Biochemist: The target is an HTH cro/C1-type domain-containing protein: MNEAIKTAIDFVGSQARLGKACGVSQAAVGKWLNGKAKPSPEKVPLIVKATKGLVKNYELRPDLPNLFRKPRSAA

The starting nanobody, numbered sequentially along its chain, is: QVKLEESGGGSVQAGGSLRLSCAASGHLSSNYIMGWFRQVPGKEREGVARIHRPSDITWYADSVRDRFTISQDNAKNTVYLQMNSLKLEDTAIYYCTLKGISRSSGGDDPKVWGQGTQVTVSS

The predicted pose of the binder on its target:
């Protein structure tokens, strides 16, 4: 289960509401939540925006560090 | 084990203001979303506003954006809904909610609802 997606769903109120914010179906969000699919890179910024930055891009796709770099304090 | 106590509802003239309060008590996590839903009898309930603790990040329904402001007092575990420029359409029962956020969700979702408070806007 993707914990970042769970947080996004809880913040916006439902899978359907997150889906509407991202231009996808409720079923697609359900697949993100259950780990059966990952949000595509173009959907990641929409999820971040829908949560007003509560959910971070690197939390949604930690497998894509070249696209979504996690900040480091020593950098 | 979390309890929500709502207050501040009542009657007000159109264009007026009201402030709702919701105090949470019991064993609270450090990471949760509090907010408000409202329901007009015979219609589906709708989300109004949400705020995240501890970040203070907020969300508003389009119908209340720029008129309502949600805020929190962490020392009192209390969330406030400031409702300005009230319209007849804002007449509803307003419910406070709390939902914990946990990365290690091994149990039930601790979604909590208040008992509701009536807001009536008159001309």

Structural biologist: Every structure here, and every gain, loss or tie, is a computational estimate rather than a measurement.

Biochemist: What do the nanobody mutations Ile33Arg in CDR1 and Lys99Tyr in CDR3 do?

Structural biologist: Predicted affinity falls. Neither this variant nor the starting design has a reliable placement on the target, so contacts cannot explain why.

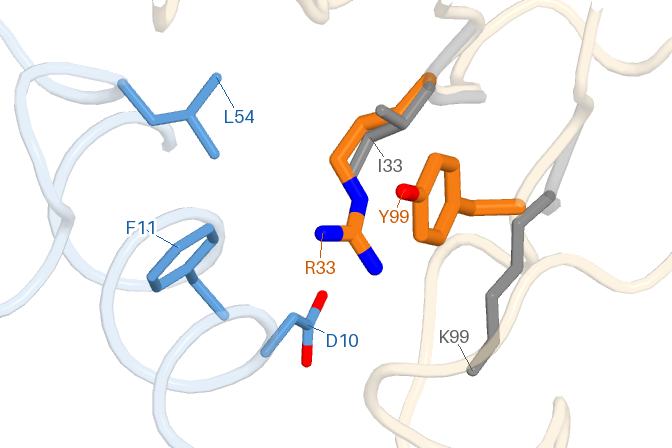
Ile33Arg and Lys99Tyr near target Asp10, Phe11 and Leu54, with the old binder overlaid on the new pose, old side chains gray, new ones orange and target residues blue. Dashes in these pictures mark polar contacts in a single prediction; the text counts only contacts that most of the models share.

Biochemist: What about His52Ile with Ile57Gly, both in CDR2?

Structural biologist: The pair is inferior to the start by the score. Glycine removes a hydrophobic side chain, but with the binding mode still uncertain, neither mutation can be blamed.

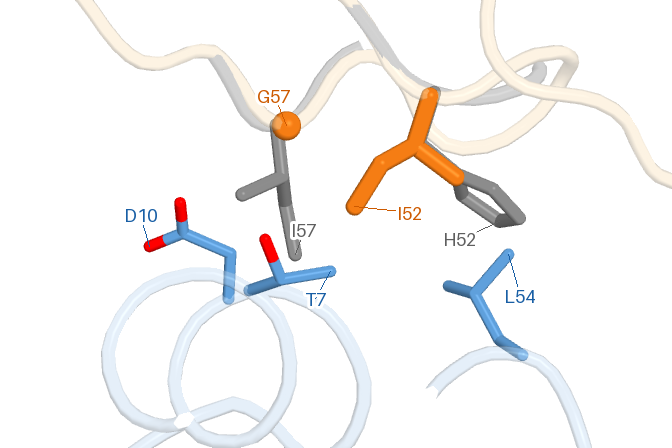
His52Ile and Ile57Gly near target Thr7, Asp10 and Leu54, with the old binder overlaid on the new pose.

Biochemist: And Ser102Arg with Arg103Tyr in CDR3?

Structural biologist: That variant is less likely to bind than the start, by the model. It shifts a positive charge along the loop and adds an aromatic ring, without yielding a trustworthy interface.

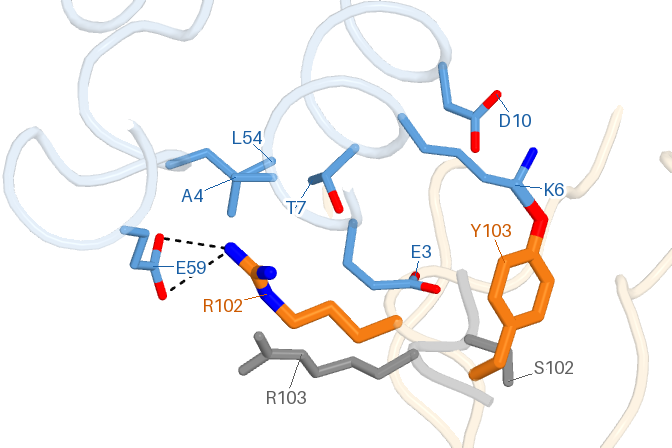
Ser102Arg and Arg103Tyr with target residues including Glu3, Lys6, Asp10 and Glu59.

Biochemist: How do Gly100Gln and Ser105Gly fare in the same loop?

Structural biologist: Predicted affinity is essentially unchanged. One flexible glycine goes and another arrives, the placement stays unresolved, and the start remains the running best.

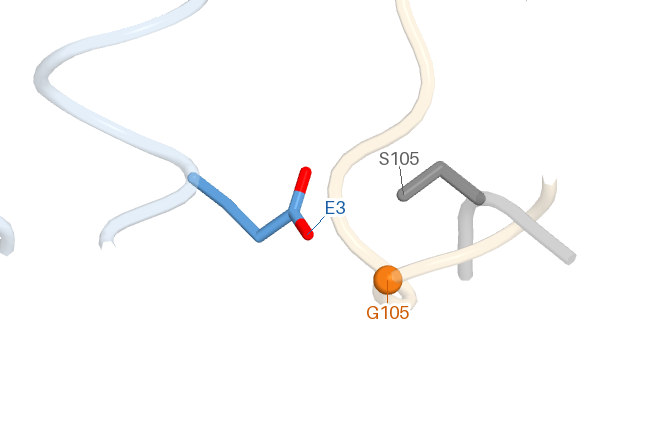
Ser105Gly near target Glu3, with the old binder overlaid on the new pose.

Biochemist: Suppose Ile57Leu is paired with Ser102Ala.

Structural biologist: They are expected to reduce affinity. Both are conservative, in CDR2 and CDR3 respectively, and there are no dependable contacts to account for the drop.

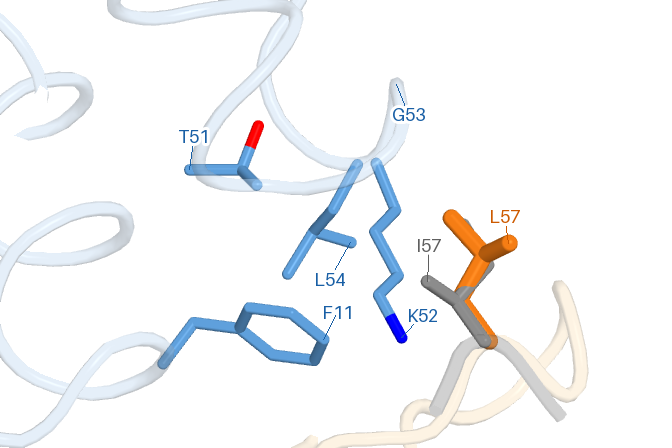
Ile57Leu beside target Phe11, Lys52 and Leu54.

Biochemist: What comes of Ile57Pro with Arg103Tyr?

Structural biologist: This too is inferior to the start by the score. Proline restricts the CDR2 backbone and tyrosine removes a CDR3 charge, but the docking is too uncertain to implicate either.

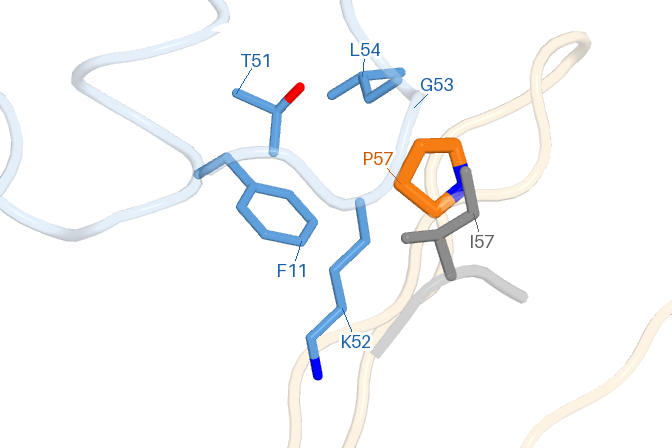
Ile57Pro beside target Phe11, Lys52 and Leu54.

Biochemist: And Ile33Leu in CDR1 with Lys111Arg in CDR3?

Structural biologist: Predicted affinity rises, and this becomes the running best. A credible binding mode now appears: Leu33 rests against Asp10 and Phe11 on a target helix, while Arg111 just grazes Asp10. Leucine's fuller contact suggests it matters more, though the two arrive together.

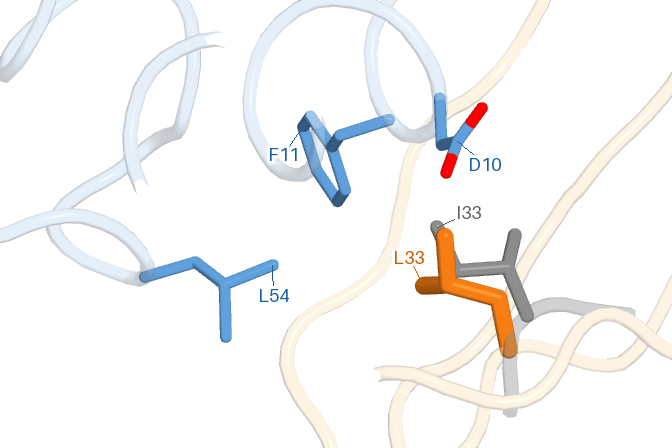
Ile33Leu with target Asp10, Phe11 and Leu54.

Biochemist: On that design, what does Ile57Phe do?

Structural biologist: It is predicted to destabilize the complex severely. Ile57 nestles against target Phe11, Lys52 and Leu54, where a helix meets a loop. With phenylalanine, no reliable placement survives. The ring is probably too bulky or the wrong shape for that patch.

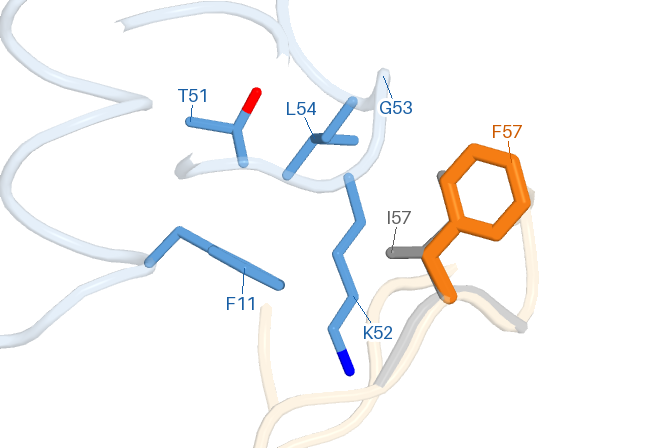
Ile57Phe near target Phe11, Lys52 and Leu54, with the variant overlaid on the earlier pose.

Biochemist: What about Ile57Glu with its neighbor Thr58Arg?

Structural biologist: Binding becomes far less likely, by the model. Ile57's packing and Thr58's backbone hydrogen bond to target Lys52 give way to an uncertain pose. Glutamate would put a charge against a greasy surface, and arginine might repel Lys52; either could contribute.

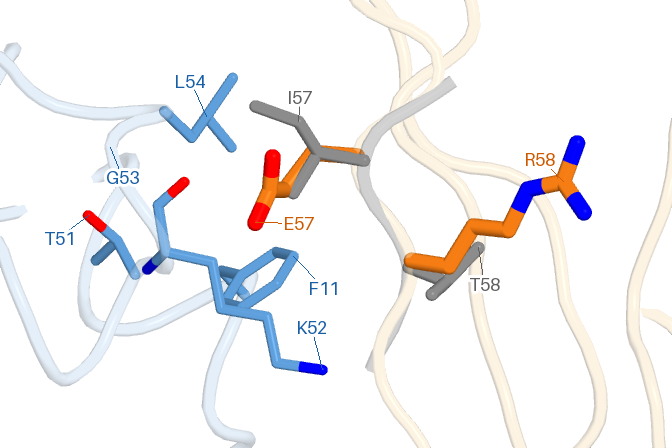
Ile57Glu and Thr58Arg near target Phe11, Lys52 and Leu54, with the variant overlaid on the earlier pose.

Biochemist: And Thr58Ala alone?

Structural biologist: It is predicted to stabilize the complex and is carried forward. Alanine keeps the backbone hydrogen bond to target Lys52, which needs no threonine side chain. A smaller residue may settle more easily there, but the contacts themselves don't explain the gain.

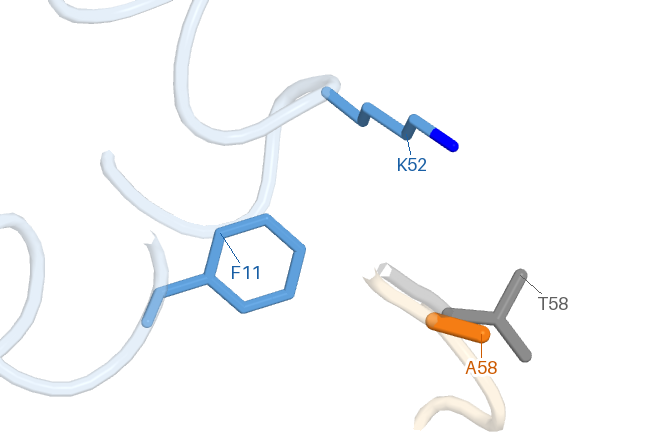
Thr58Ala with target Phe11 and Lys52.

Biochemist: What happens with Arg103Phe in CDR3?

Structural biologist: Predicted affinity falls relative to the running best. Arg103 forms a salt bridge with target Glu59, whereas phenylalanine only brushes target Glu3. The likely cost is giving up a charge pair for a ring with little to lean on.

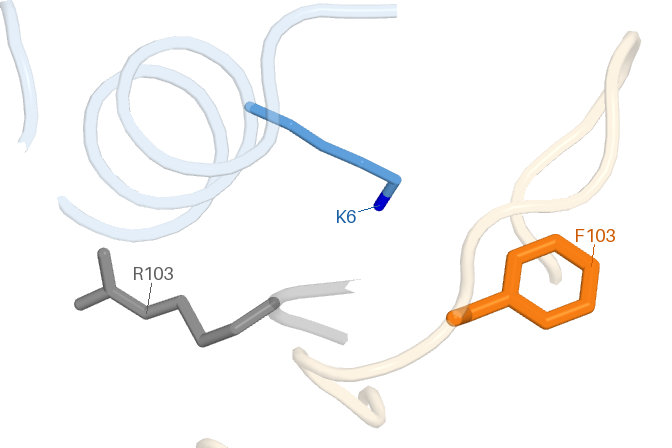
Arg103Phe near target Lys6, with the old binder overlaid on the new pose.

Biochemist: How about Leu33Val?

Structural biologist: A large loss of affinity is expected. Leu33 lies against target Asp10 and Phe11, and with valine the model no longer settles on a pose. Valine is shorter and branches next to the backbone, so it may fail to reach that surface.

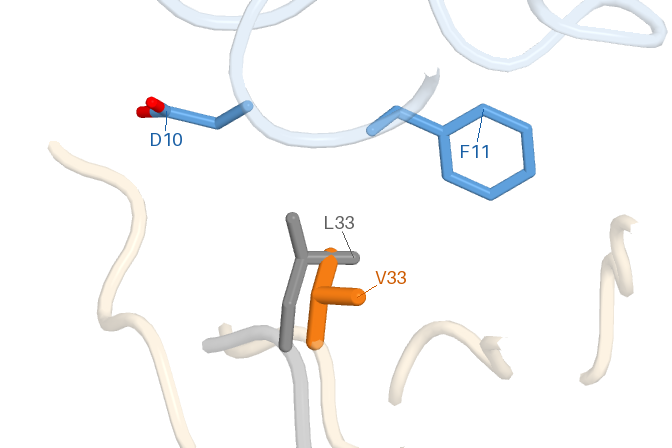
Leu33Val with target Asp10 and Phe11.

Biochemist: What do Arg53His in CDR2 and Ile101Leu in CDR3 give?

Structural biologist: A variant that is superior by the score, and the new running best. Position 53 has no persistent target contact as either residue. Ile101 sits against target Thr7, while Leu101 lightly touches both Thr7 and Asp10. That trade doesn't clearly explain the gain or tell us which mutation supplies it.

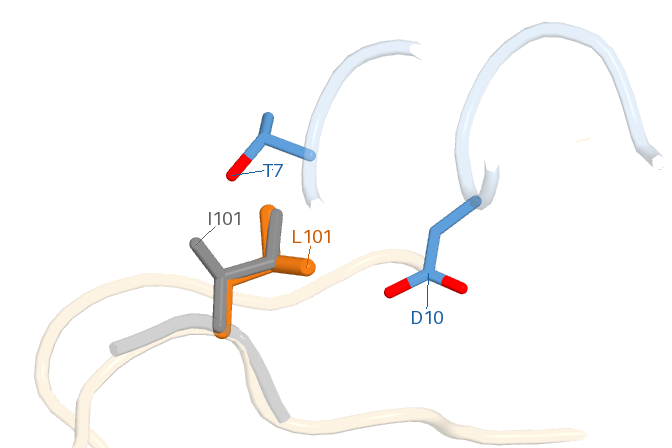
Ile101Leu with target Thr7 and Asp10.

Biochemist: Then His52Leu together with Leu101Ile?

Structural biologist: Predicted affinity falls sharply. His52 had rested on target Leu54, and Leu101 had skimmed Thr7 and Asp10; now the placement is unreliable. Earlier designs dock with Ile101, so I suspect the loss of the histidine ring, but this pair cannot establish that.

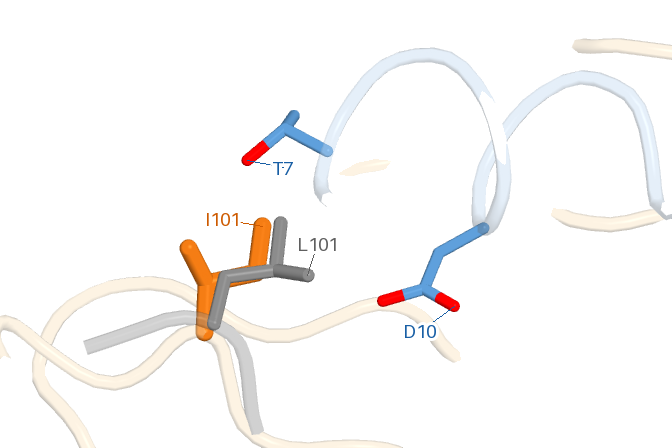
Leu101Ile near target Thr7 and Asp10, with the variant overlaid on the earlier pose.

Biochemist: What is the effect of Ile57Val with Ala58Ser?

Structural biologist: They are predicted to destabilize the complex greatly. Val57 retains isoleucine's contacts with target Phe11 and Leu54, and also meets Lys52. However, Ser58 only grazes Phe11 and Lys52, without alanine's backbone hydrogen bond, and the nanobody's Arg50 stops packing against Phe11. Two small changes may be enough to shift how CDR2 sits.

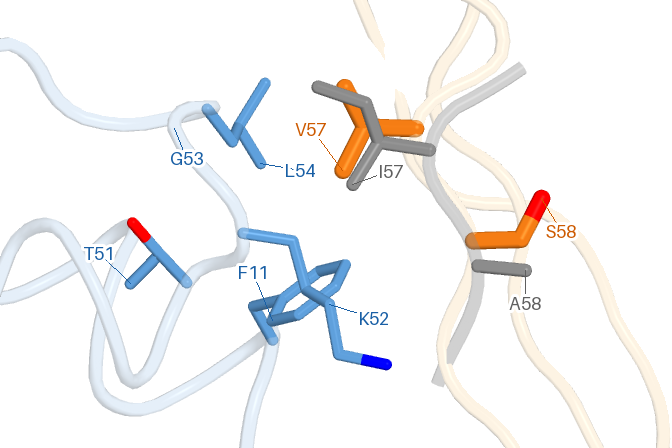
Ile57Val and Ala58Ser with target Phe11, Lys52 and Leu54.

Biochemist: And Leu33Ile with Ala58Thr?

Structural biologist: By the model, that variant is much less likely to bind. Both positions revert to their starting residues, and the pose supporting Leu33's packing and Ala58's hydrogen bond dissolves. Thr58 allows docking in an earlier design, which points toward position 33. Isoleucine, like valine, branches near the backbone and may fit poorly against target Asp10 and Phe11.

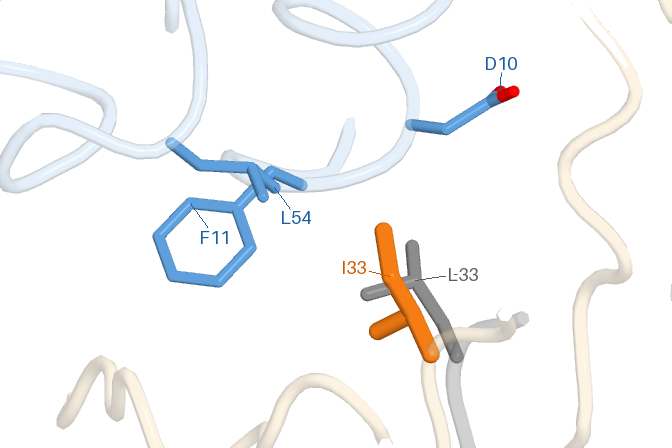
Leu33Ile with target Asp10, Phe11 and Leu54.

Biochemist: What about Leu33Lys with Ile57Phe?

Structural biologist: Expected affinity drops steeply. Both residues that flank target Phe11 are replaced, and no convincing pose remains. Lysine could in principle pair with target Asp10, but nothing suggests it offsets Ile57Phe, which is already very costly alone.

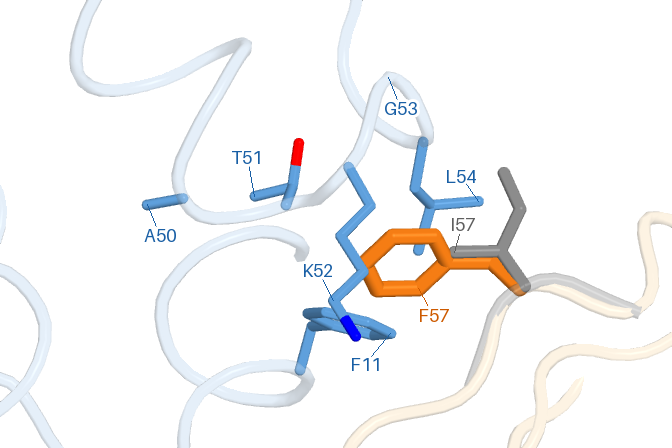
Ile57Phe near target Phe11, Lys52 and Leu54, with the variant overlaid on the earlier pose.

Biochemist: How do Gly100His and Arg103Ser fare in CDR3?

Structural biologist: They are expected to enhance affinity, and both are kept. Gly100 had no lasting contact, whereas His100 makes a backbone hydrogen bond to target Lys6. Arg103 was by now only brushing target Glu3, so a serine that makes no regular contact probably sacrifices little. The nanobody's Asp108 also comes to lie against Lys6, though close to the like-charged target Asp10. The loop may be seated better, but the credit can't be divided.

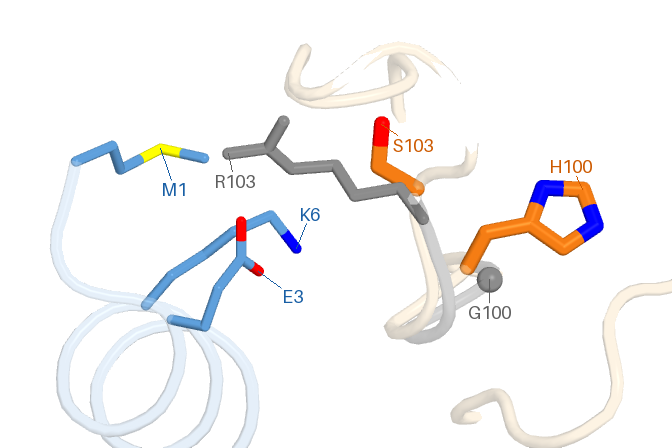
Gly100His and Arg103Ser with target Met1, Glu3 and Lys6.

Biochemist: Which design is best overall?

Structural biologist: That one. It carries Ile33Leu, Arg53His, Thr58Ala, Gly100His, Ile101Leu, Arg103Ser and Lys111Arg, has a confidently modelled interface, and is far superior to the start by the score.

Its sequence is: QVKLEESGGGSVQAGGSLRLSCAASGHLSSNYLMGWFRQVPGKEREGVARIHHPSDIAWYADSVRDRFTISQDNAKNTVYLQMNSLKLEDTAIYYCTLKHLSSSSGGDDPRVWGQGTQVTVSS

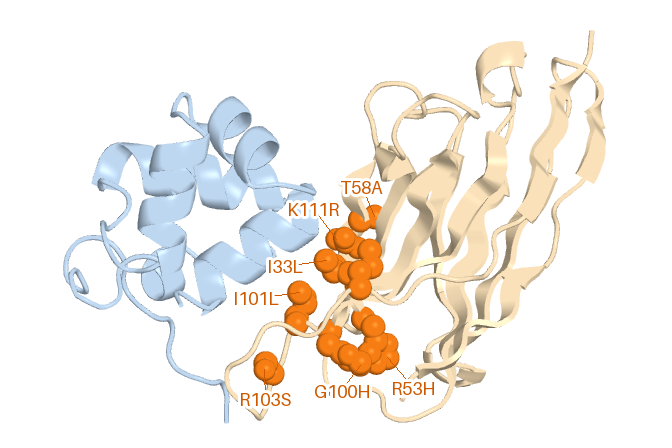
The whole final complex, with the target pale blue, the binder pale orange and side chains that differ from the start as orange spheres.

Biochemist: So what does this target want from a binder?

Structural biologist: The predictions favor a snug hydrophobic fit around target Phe11. On the nanobody, Leu33 covers target Asp10 and Phe11, Ile57 spans Phe11, Lys52 and Leu54, Trp59 lies on Phe11 and Val12, and His52 meets Leu54. Arg50 both packs against Phe11 and hydrogen-bonds to its backbone. Alanine is preferred at 58, although its hydrogen bond is not evident in the final model.

Along the target helix, they favor complementary charges from CDR3: Lys99 forms a salt bridge with target Asp10, and Asp108 with target Lys6. His100 adds its backbone hydrogen bond to Lys6, and Leu101 packs against target Thr7 and Asp10. Some repulsion may remain, since Lys99 is also near Lys6, Asp108 near Asp10, and framework Arg65 near target Lys52.

The predictions argue against valine at 33 and phenylalanine at 57 or 103, and, less directly because they come in pairs, against isoleucine at 33, replacing His52, or charges at 33, 57 and 58. Around Phe11, hydrophobicity alone appears insufficient: the models favor the particular shapes of leucine at 33 and isoleucine at 57.